Designing an antibody Fv against a Streptomycetaceae carrier domain-containing protein

The target is a carrier domain-containing protein from Streptomycetaceae: MTEDEIRAAVREVALEILELEPEELADEADLEDLGGDSIMRLELVSALQQRLGVRYTVDDEVRINSVKSAVEITQNVLAS

The starting antibody, numbered sequentially along each chain: VH: QVQLVQSGAEVKKPGASVKVSCKASGYTYSRYEMHWVRQAPGQGLEWIGKIEPEDGNTHFNQKFEDRATLTVDRSTSTVYMELSSLRSEDTAVYYCAKQLMTFLLYWGQGTTVTVSS VL: DIQMTQSPSSLSASVGDRVTITCRTSGNINGWLAWYQQKPGKAPKLLIYNAALLLDAVPSRFSGSGSGTDYTLTISSLQPEDFATYYCQHLDWYSVTFGGGTKVEIK

This is the structural model for those sequences.
């Protein structure tokens, strides 16, 4: 998958879970600052695993806190 | 918030069958596996099996494999657990639970099934 | 299939005590272990996932640790609302296994 394809999937999932409009979700923004709690973050991680066919480690899970970090972590997982 | 609402209490005789429903409501993004777990009075938690709602694939605890059936009605977001050939030791509270990652996050309120002659 | 042995099966402790509950597994589960709290008449409630990660709403007096085949749940200073039964759980691709449970009673 390309970086753009990964970002599009991550943004789609995040917008849905956080109930945001596209312009409200900056890729660098901390999801907690946008109203995401720990349950919503776990929903995001779980949805990304299913959507993208990836398995995150525990360390990967805790490092996913923005669209940007989700894209970077996913790229690393897919490159392994 | 996701809620799992189960059907009401059941009283059955030995040899009968019971069918318990679990309806998911509220928002959920992913199509998680639905699990069934039971708890006999004063006992621990016992996993019965799971169903993958998207394709209907099931996996069971070997103990229940020949008596339990799990089905899904995607149009109503409802999963069903049927247990046949009931015995008195099947008396328990039956929970549905929705998997997130590697754990069971959302739980139904439980359905008491009593098997007595 | 992974076997899970939880100990003790019950304990009595005073408010303020440190409580430790153990879960041992028959094979390496690589930290894929959860801890649940269950109060009478209620469904189990997840406290800790991935051996050591707390949900936001879980009080910081709860902690989890361990690796390989040995895992612990610790309550650093027992409170009256912690009276409950605690279960460890492992989920692999095809099955779920629960520990036998630990009933915590407050003196």
């Amino acid at each position: 998958m390309t970086e753009d394809e990964i970002r599009a999937a991550v943004r789609e999932v995040a917008l849905e879970i956080l109930e945001l409009e596209p312009e409200e979700l900056a890729d660098e923004a901390d999801l907690e600052d946008l109203g995401g709690d720990s349950i919503m973050r776990l929903e995001l991680v779980s949805a990304l695993q299913q959507r993208l066919g990836v398995r995150y480690t525990v360390d990967d899970e805790v490092r996913i806190n923005s669209v940007k970090s989700a894209v970077e972590i996913t790229q690393n997982v897919l490159a392994s | 918030q996701v809620q799992l609402v189960q059907s009401g209490a059941e009283v059955k005789k030995p040899g009968a069958s019971v069918k318990v429903s679990c309806k998911a409501s509220g928002y959920t993004y992913s199509r998680y596996e639905m699990h069934w777990v039971r708890q006999a009075p004063g006992q621990g938690l016992e996993w019965i099996g799971k169903i993958e709602p998207e394709d209907g694939n099931t996996h069971f605890n070997q103990k229940f494999e020949d008596r339990a059936t799990l089905t899904v009605d995607r149009s109503t977001s409802t999963v069903y657990m049927e247990l046949s050939s009931l015995r008195s030791e099947d008396t328990a509270v039956y929970y549905c639970a929705k998997q997130l990652m590697t754990f069971l996050l959302y739980w139904g309120q439980g359905t008491t099934v009593t098997v007595s002659s | 299939d992974i076997q899970m042995t939880q100990s003790p099966s019950s304990l009595s402790a005073s408010v303020g005590d440190r409580v430790t509950i153990t879960c041992r597994t028959s094979g390496n589960i690589n930290g894929w272990l959860a801890w649940y709290q269950q109060k009478p008449g209620k469904a189990p409630k997840l406290l800790i996932y991935n051996a050591a990660l707390l949900l936001d709403a879980v009080p910081s007096r709860f902690s989890g640790s361990g690796s390989g085949t040995d895992y612990t749940l610790t309550i650093s200073s027992l409170q009256p609302e912690d009276f409950a039964t605690y279960y460890c759980q492992h989920l692999d691709w095809y099955s779920v296994t629960f520990g036998g449970g630990t009933k915590v009673e407050i003196k």

All structures and outcomes here are computed predictions, not measurements, and real binding may differ.

1. Heavy-chain R31, in CDR-H1, makes a backbone hydrogen bond to target Q50. Can you tell me whether predicted binding gets worse or better with R31F? Most likely neither, so the starting design stays. The phenylalanine only grazes Q50, which suggests that the lost bond contributes little.

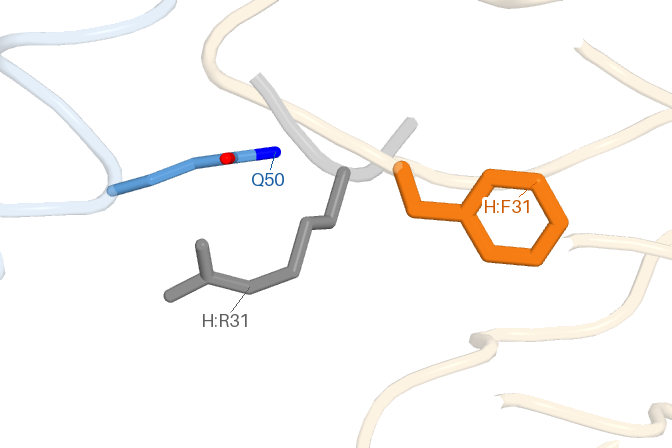
Heavy-chain R31F beside target Q50, with the old side chain in gray, the new one in orange and the target in blue. Throughout, dashed lines are the polar contacts of just the one model drawn; the description keeps to bonds found in a majority of the models.

2. Heavy-chain M101, in CDR-H3, rests against target V45, S46 and E61. If M101Y were made, would binding suffer? No, it is predicted to improve, and this becomes the best design so far. The tyrosine meets target L42, V45, Q49 and E61, while its backbone hydrogen-bonds to S46. The broad ring probably covers this helical surface more fully than a slender methionine.

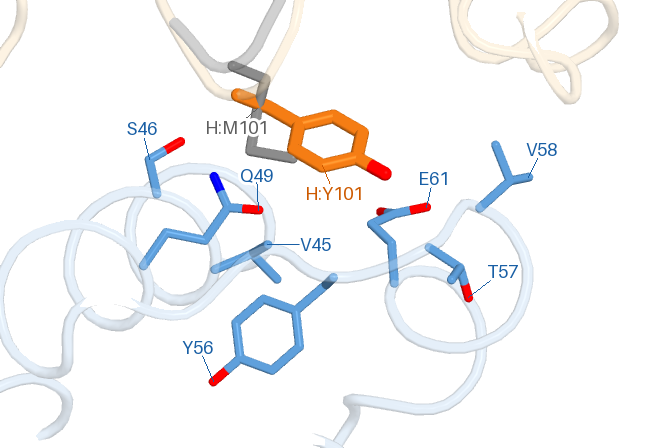
Heavy-chain M101Y among target residues including V45, S46, Q49 and E61.

3. Next door, heavy-chain L100 leans on target L42 and E43. Which direction does predicted binding move with L100V? Upward, and the replacement is kept. Valine holds the same contacts, and heavy-chain K98 gains a salt bridge to target E43. The shorter side chain may leave room for those charges to pair.

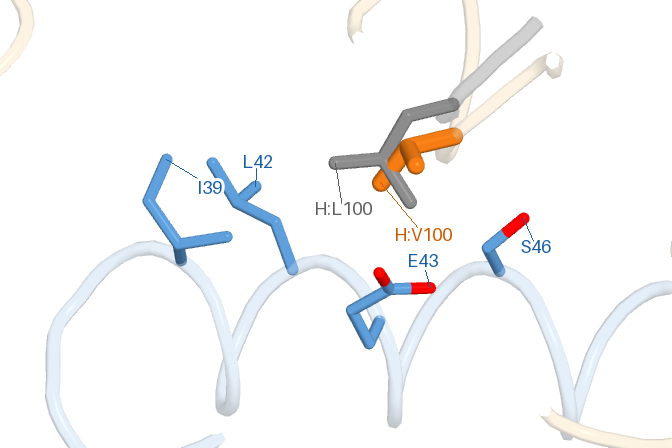
Heavy-chain L100V with target I39, L42, E43 and S46.

4. Heavy-chain L105 in CDR-H3 touches target I39, light-chain D56 in CDR-L2 hydrogen-bonds to target S38, and light-chain D92 in CDR-L3 brushes target R55. Does predicted binding get worse or better with L105F, D56W and D92R together? Far worse, and the candidate is dropped. It cannot be placed reliably on the target, so there are no new contacts to interpret. Added bulk or the reversed charge could be responsible.

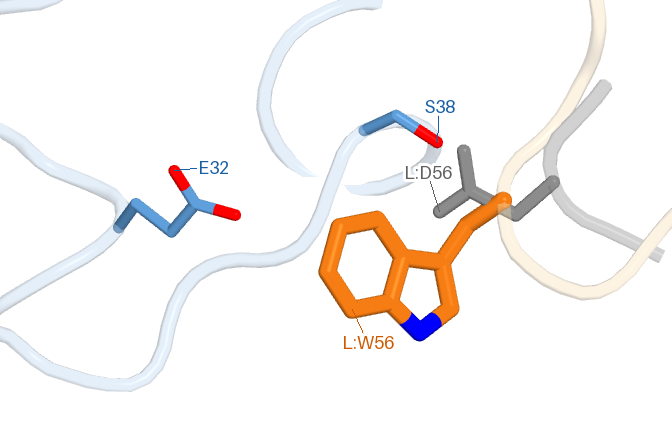
Light-chain D56W with target E32 and S38.

5. Heavy-chain L105 sits against target I39, while light-chain G31 in CDR-L1 and D92 skim target V58 and R55, respectively. If L105P, G31D and D92E were made, would binding suffer? Yes, it is expected to, and none is kept. Proline still meets I39, but neither new acid finds a lasting partner, and light-chain W93 leaves target V54 and R55. Altered loop shapes are a possible cause, though no single replacement can be blamed.

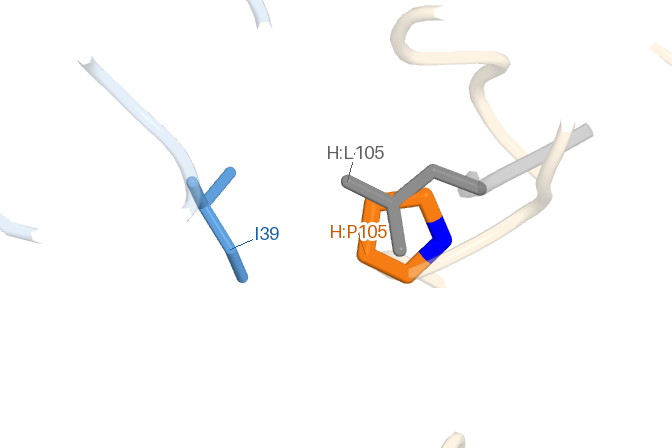
Heavy-chain L105P beside target I39.

6. Light-chain D56 hydrogen-bonds to target S38. Which way does predicted binding move with D56S alone? Downward, so the aspartate stays. Serine bonds to S38 through both side chain and backbone, so the local contacts do not explain the decline. The cost may lie elsewhere, as heavy-chain Y29 and L105 lose touch with target A47 and I39, respectively.

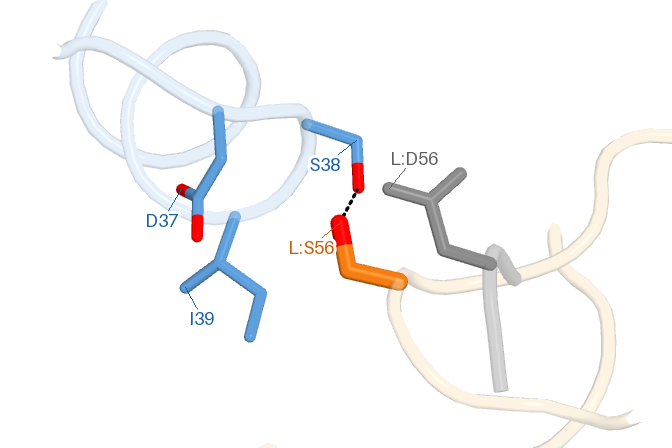
Light-chain D56S with target D37, S38 and I39.

7. Light-chain Y49, a framework residue, lies against target L42. Can you tell me whether Y49R makes predicted binding worse or better? Most likely neither, and the tyrosine stays. Arginine keeps the L42 contact and forms a salt bridge with target E61, but it approaches the positive target R41, and light-chain N50 loses its bond to E61. The gains and costs plausibly cancel.

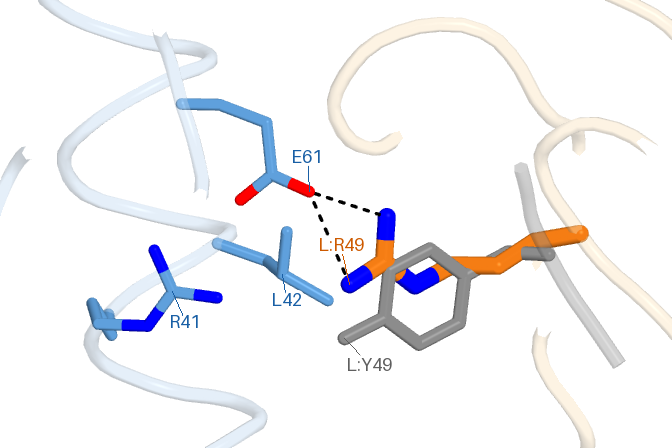
Light-chain Y49R with target R41, L42 and E61.

8. Heavy-chain V100 nestles against target L42 and E43. If V100Y were made, would binding suffer? Yes, the predicted loss is large, and valine remains. Tyrosine holds E43 but not L42, and E43 loses both its salt bridge with heavy-chain K98 and its hydrogen bond with heavy-chain Y106. With valine ahead of leucine and tyrosine far behind valine, space here seems limited.

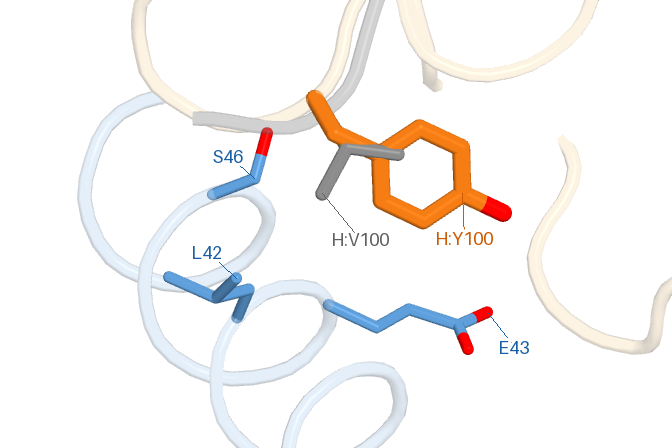
Heavy-chain V100Y with target L42, E43 and S46.

9. Light-chain N30, in CDR-L1, has only a glancing contact with target V58. Which direction does predicted binding move with N30L? Nowhere; it stays about flat, and the replacement is not kept. Leucine hardly reaches V58 either, so this position is probably too peripheral for a hydrophobic side chain to help.

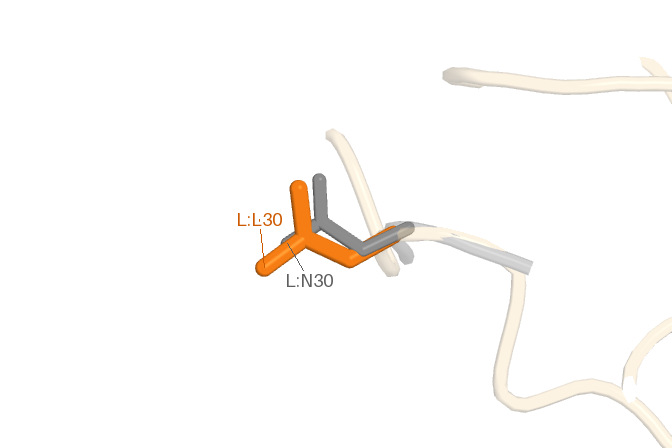
Light-chain N30L, with no target residue near enough to be drawn.

10. Heavy-chain Y101 presses on target V45, Q49 and E61, its backbone bonded to S46. Is predicted binding worse or better with Y101R? Far worse, so tyrosine stays. Arginine touches target V45, S46 and Y56, hydrogen-bonds to Q49 and the Y56 backbone, and forms a salt bridge with E61. These contacts alone do not explain the drop. Burying a flexible, charged side chain may cost more than they repay, and heavy-chain L105 also loses target I39.

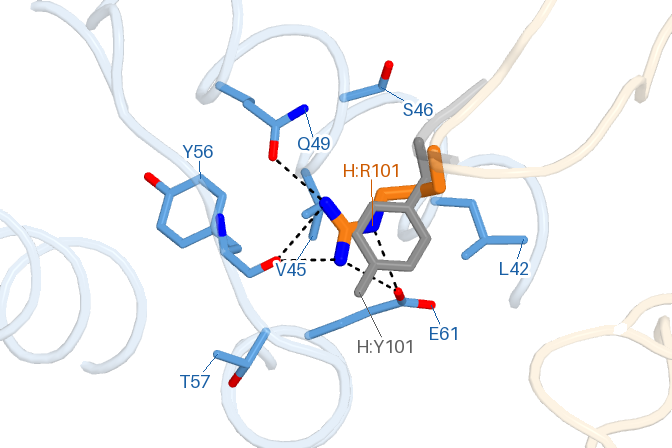
Heavy-chain Y101R among target residues including V45, Q49, Y56 and E61.

11. Heavy-chain Y27 in CDR-H1 grazes target E43, heavy-chain Y106 in CDR-H3 hydrogen-bonds to it, and light-chain N50 in CDR-L2 touches target V58 and bonds to E61. Would binding suffer with Y27A, Y106F and N50M? Yes, severely in the prediction, and the candidate is discarded. Alanine has no stable contact, phenylalanine only skims target I39 and E43, and methionine keeps just V58. Heavy-chain K98 also loses its salt bridge. Stripping polar partners from the target's glutamates is a likely cause, though the replacements cannot be judged separately.

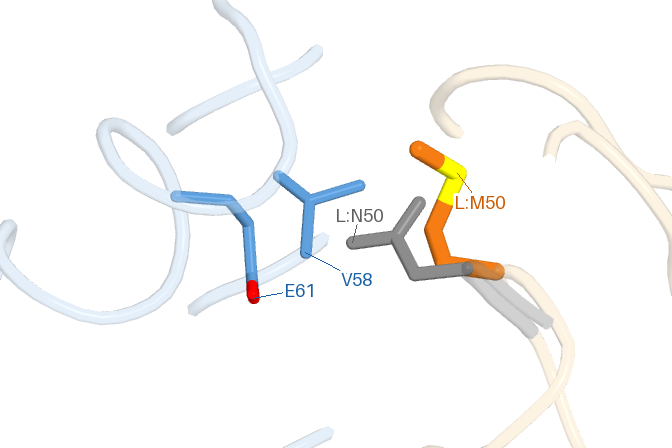
Light-chain N50M with target V58 and E61.

12. Heavy-chain M34 in CDR-H1 has no lasting target contact, while heavy-chain T102 and F103 in CDR-H3 just brush target R55 and L42, respectively. Which direction does predicted binding move with M34I, T102Y and F103V? Sharply upward, and this becomes the best design so far. The new tyrosine hydrogen-bonds to target Q49 and R55, while isoleucine stays off the target and valine only grazes L42. Light-chain Y49 takes over from N50 in bonding to target E61. The tyrosine's longer reach is a plausible explanation, but the other replacements may help shape the loops.

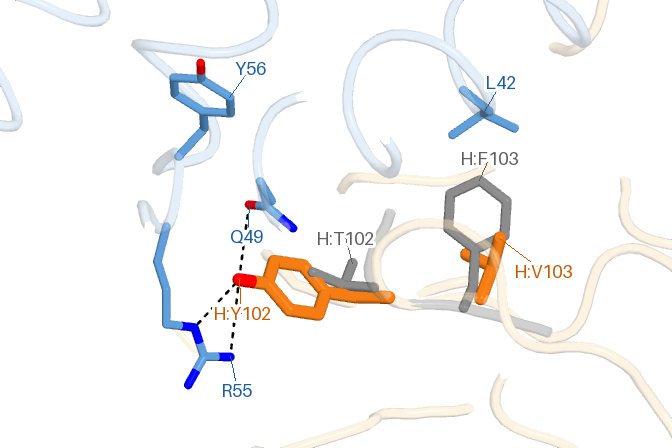
Heavy-chain T102Y and F103V with target L42, Q49, R55 and Y56.

13. Heavy-chain Y29 in CDR-H1 covers target V13, E16, I17 and A47 and hydrogen-bonds to E16. Heavy-chain Y101 covers target L42, V45, Q49 and E61, with a backbone bond to S46. Does predicted binding get worse or better with Y29Q and Y101I? Worse, most likely, so both tyrosines stay. Glutamine merely skims target A47 and Q50, and isoleucine holds V45, S46 and E61 but not L42 or Q49. Both sites lose nonpolar contact, and either could account for the decline.

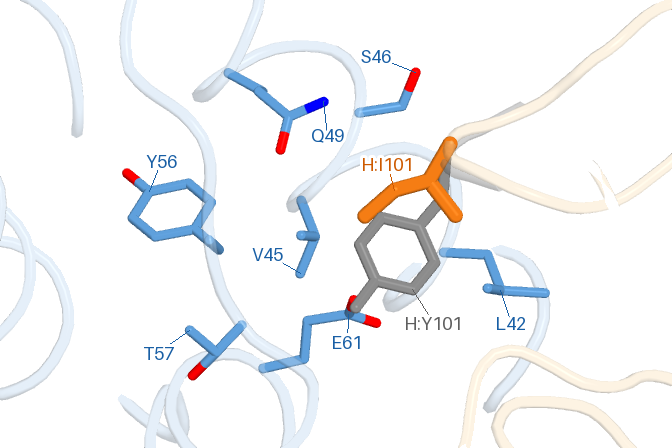
Heavy-chain Y101I among target residues including L42, V45, S46, Q49 and E61.

14. Heavy-chain L105 rests on target I39 and L42, and heavy-chain Y106 hydrogen-bonds to target E43. If L105F and Y106F were made, would binding suffer? Yes, a steep fall is predicted, and neither is kept. Both rings contact only I39, and heavy-chain Y101 and Y102 lose their hold on target Q49. Phenylalanine lacks the hydroxyl that bonds to E43, and extra bulk at 105 may shift the loop.

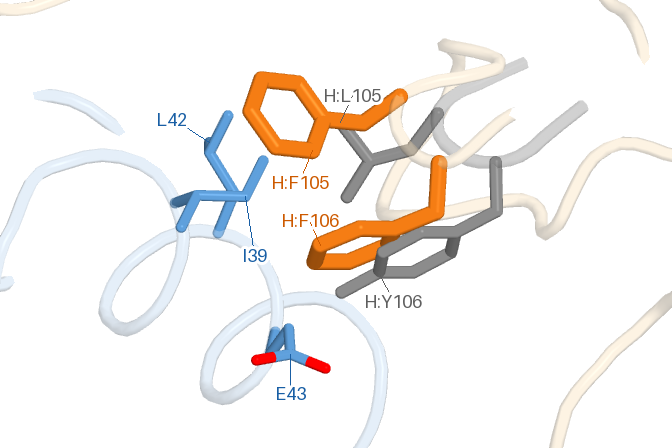
Heavy-chain L105F and Y106F with target I39, L42 and E43.

15. Heavy-chain Y29 still spans target V13, E16, I17 and A47, with a hydrogen bond to E16. Which way does predicted binding move with Y29L? It stays roughly level, and the best design so far is unchanged. Leucine retains V13, E16 and I17 while giving up A47 and the bond, suggesting that nonpolar contact matters more here than the hydroxyl.

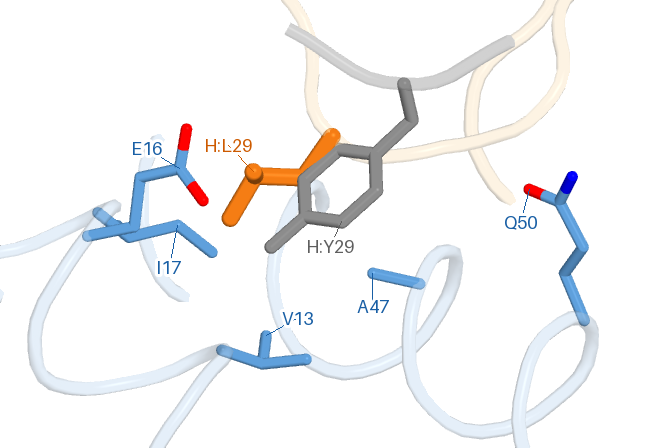
Heavy-chain Y29L with target V13, E16, I17, A47 and Q50.

16. Light-chain W32 in CDR-L1 lies on target T57 and V58, and light-chain W93 in CDR-L3 lies on target R55. Can you tell me whether predicted binding gets worse or better with W32Y and W93D? Better, most likely, and both are kept. Tyrosine preserves the old contacts and adds a hydrogen bond to the backbone of target Y56, while aspartate forms a salt bridge with R55. Either new polar pairing, or both, may supply the gain.

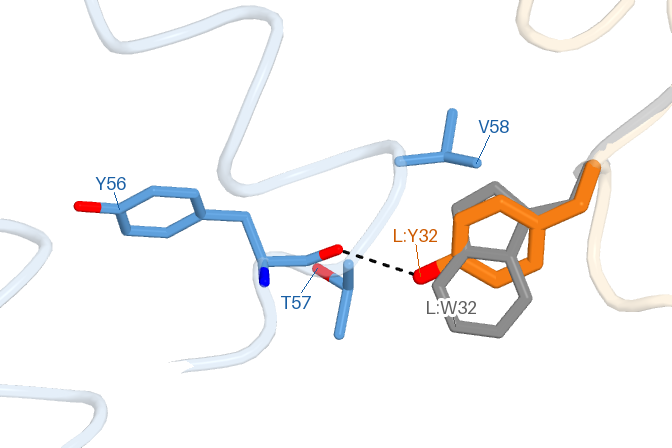
Light-chain W32Y with target Y56, T57 and V58.

The best design overall carries heavy-chain M34I, L100V, M101Y, T102Y and F103V with light-chain W32Y and W93D, and it is predicted to bind far better than the starting antibody: VH: QVQLVQSGAEVKKPGASVKVSCKASGYTYSRYEIHWVRQAPGQGLEWIGKIEPEDGNTHFNQKFEDRATLTVDRSTSTVYMELSSLRSEDTAVYYCAKQVYYVLLYWGQGTTVTVSS VL: DIQMTQSPSSLSASVGDRVTITCRTSGNINGYLAWYQQKPGKAPKLLIYNAALLLDAVPSRFSGSGSGTDYTLTISSLQPEDFATYYCQHLDDYSVTFGGGTKVEIK

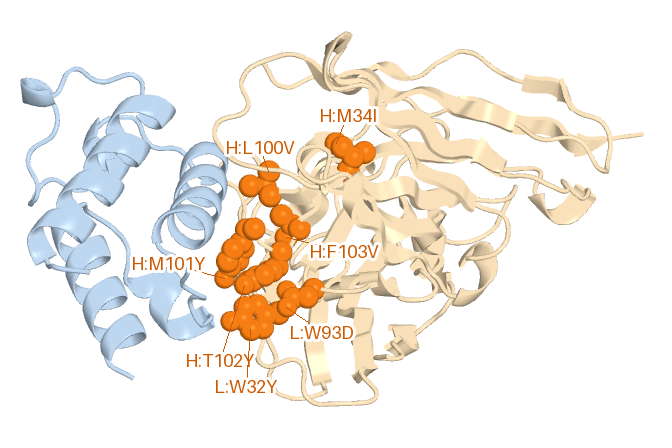
The final complex, with the target in pale blue, the antibody in pale orange and side chains that differ from the start as orange spheres.

What, then, does this target want from a binder? The predictions favor a CDR-H3 fitted closely to the target's helical surface from I39 to Q49. On the heavy chain, that means a small hydrophobic residue at 100 and tyrosine at 101. With less certainty, because they were changed in groups, it also means tyrosine at 102 reaching target Q49 and R55, leucine at 105 on target I39 and L42, and tyrosine at 106 offering its hydroxyl to target E43. Heavy-chain position 29 accepts tyrosine or leucine against target I17.

On the light chain, the predictions favor aspartate over serine at 56, beside target S38, and the combination of Y32 along target Y56 to V58 with D93 opposite target R55. They argue against a bulky ring at heavy-chain 100, against arginine at heavy-chain 101 even when it finds a salt bridge, and probably against leaving target E43 without polar partners.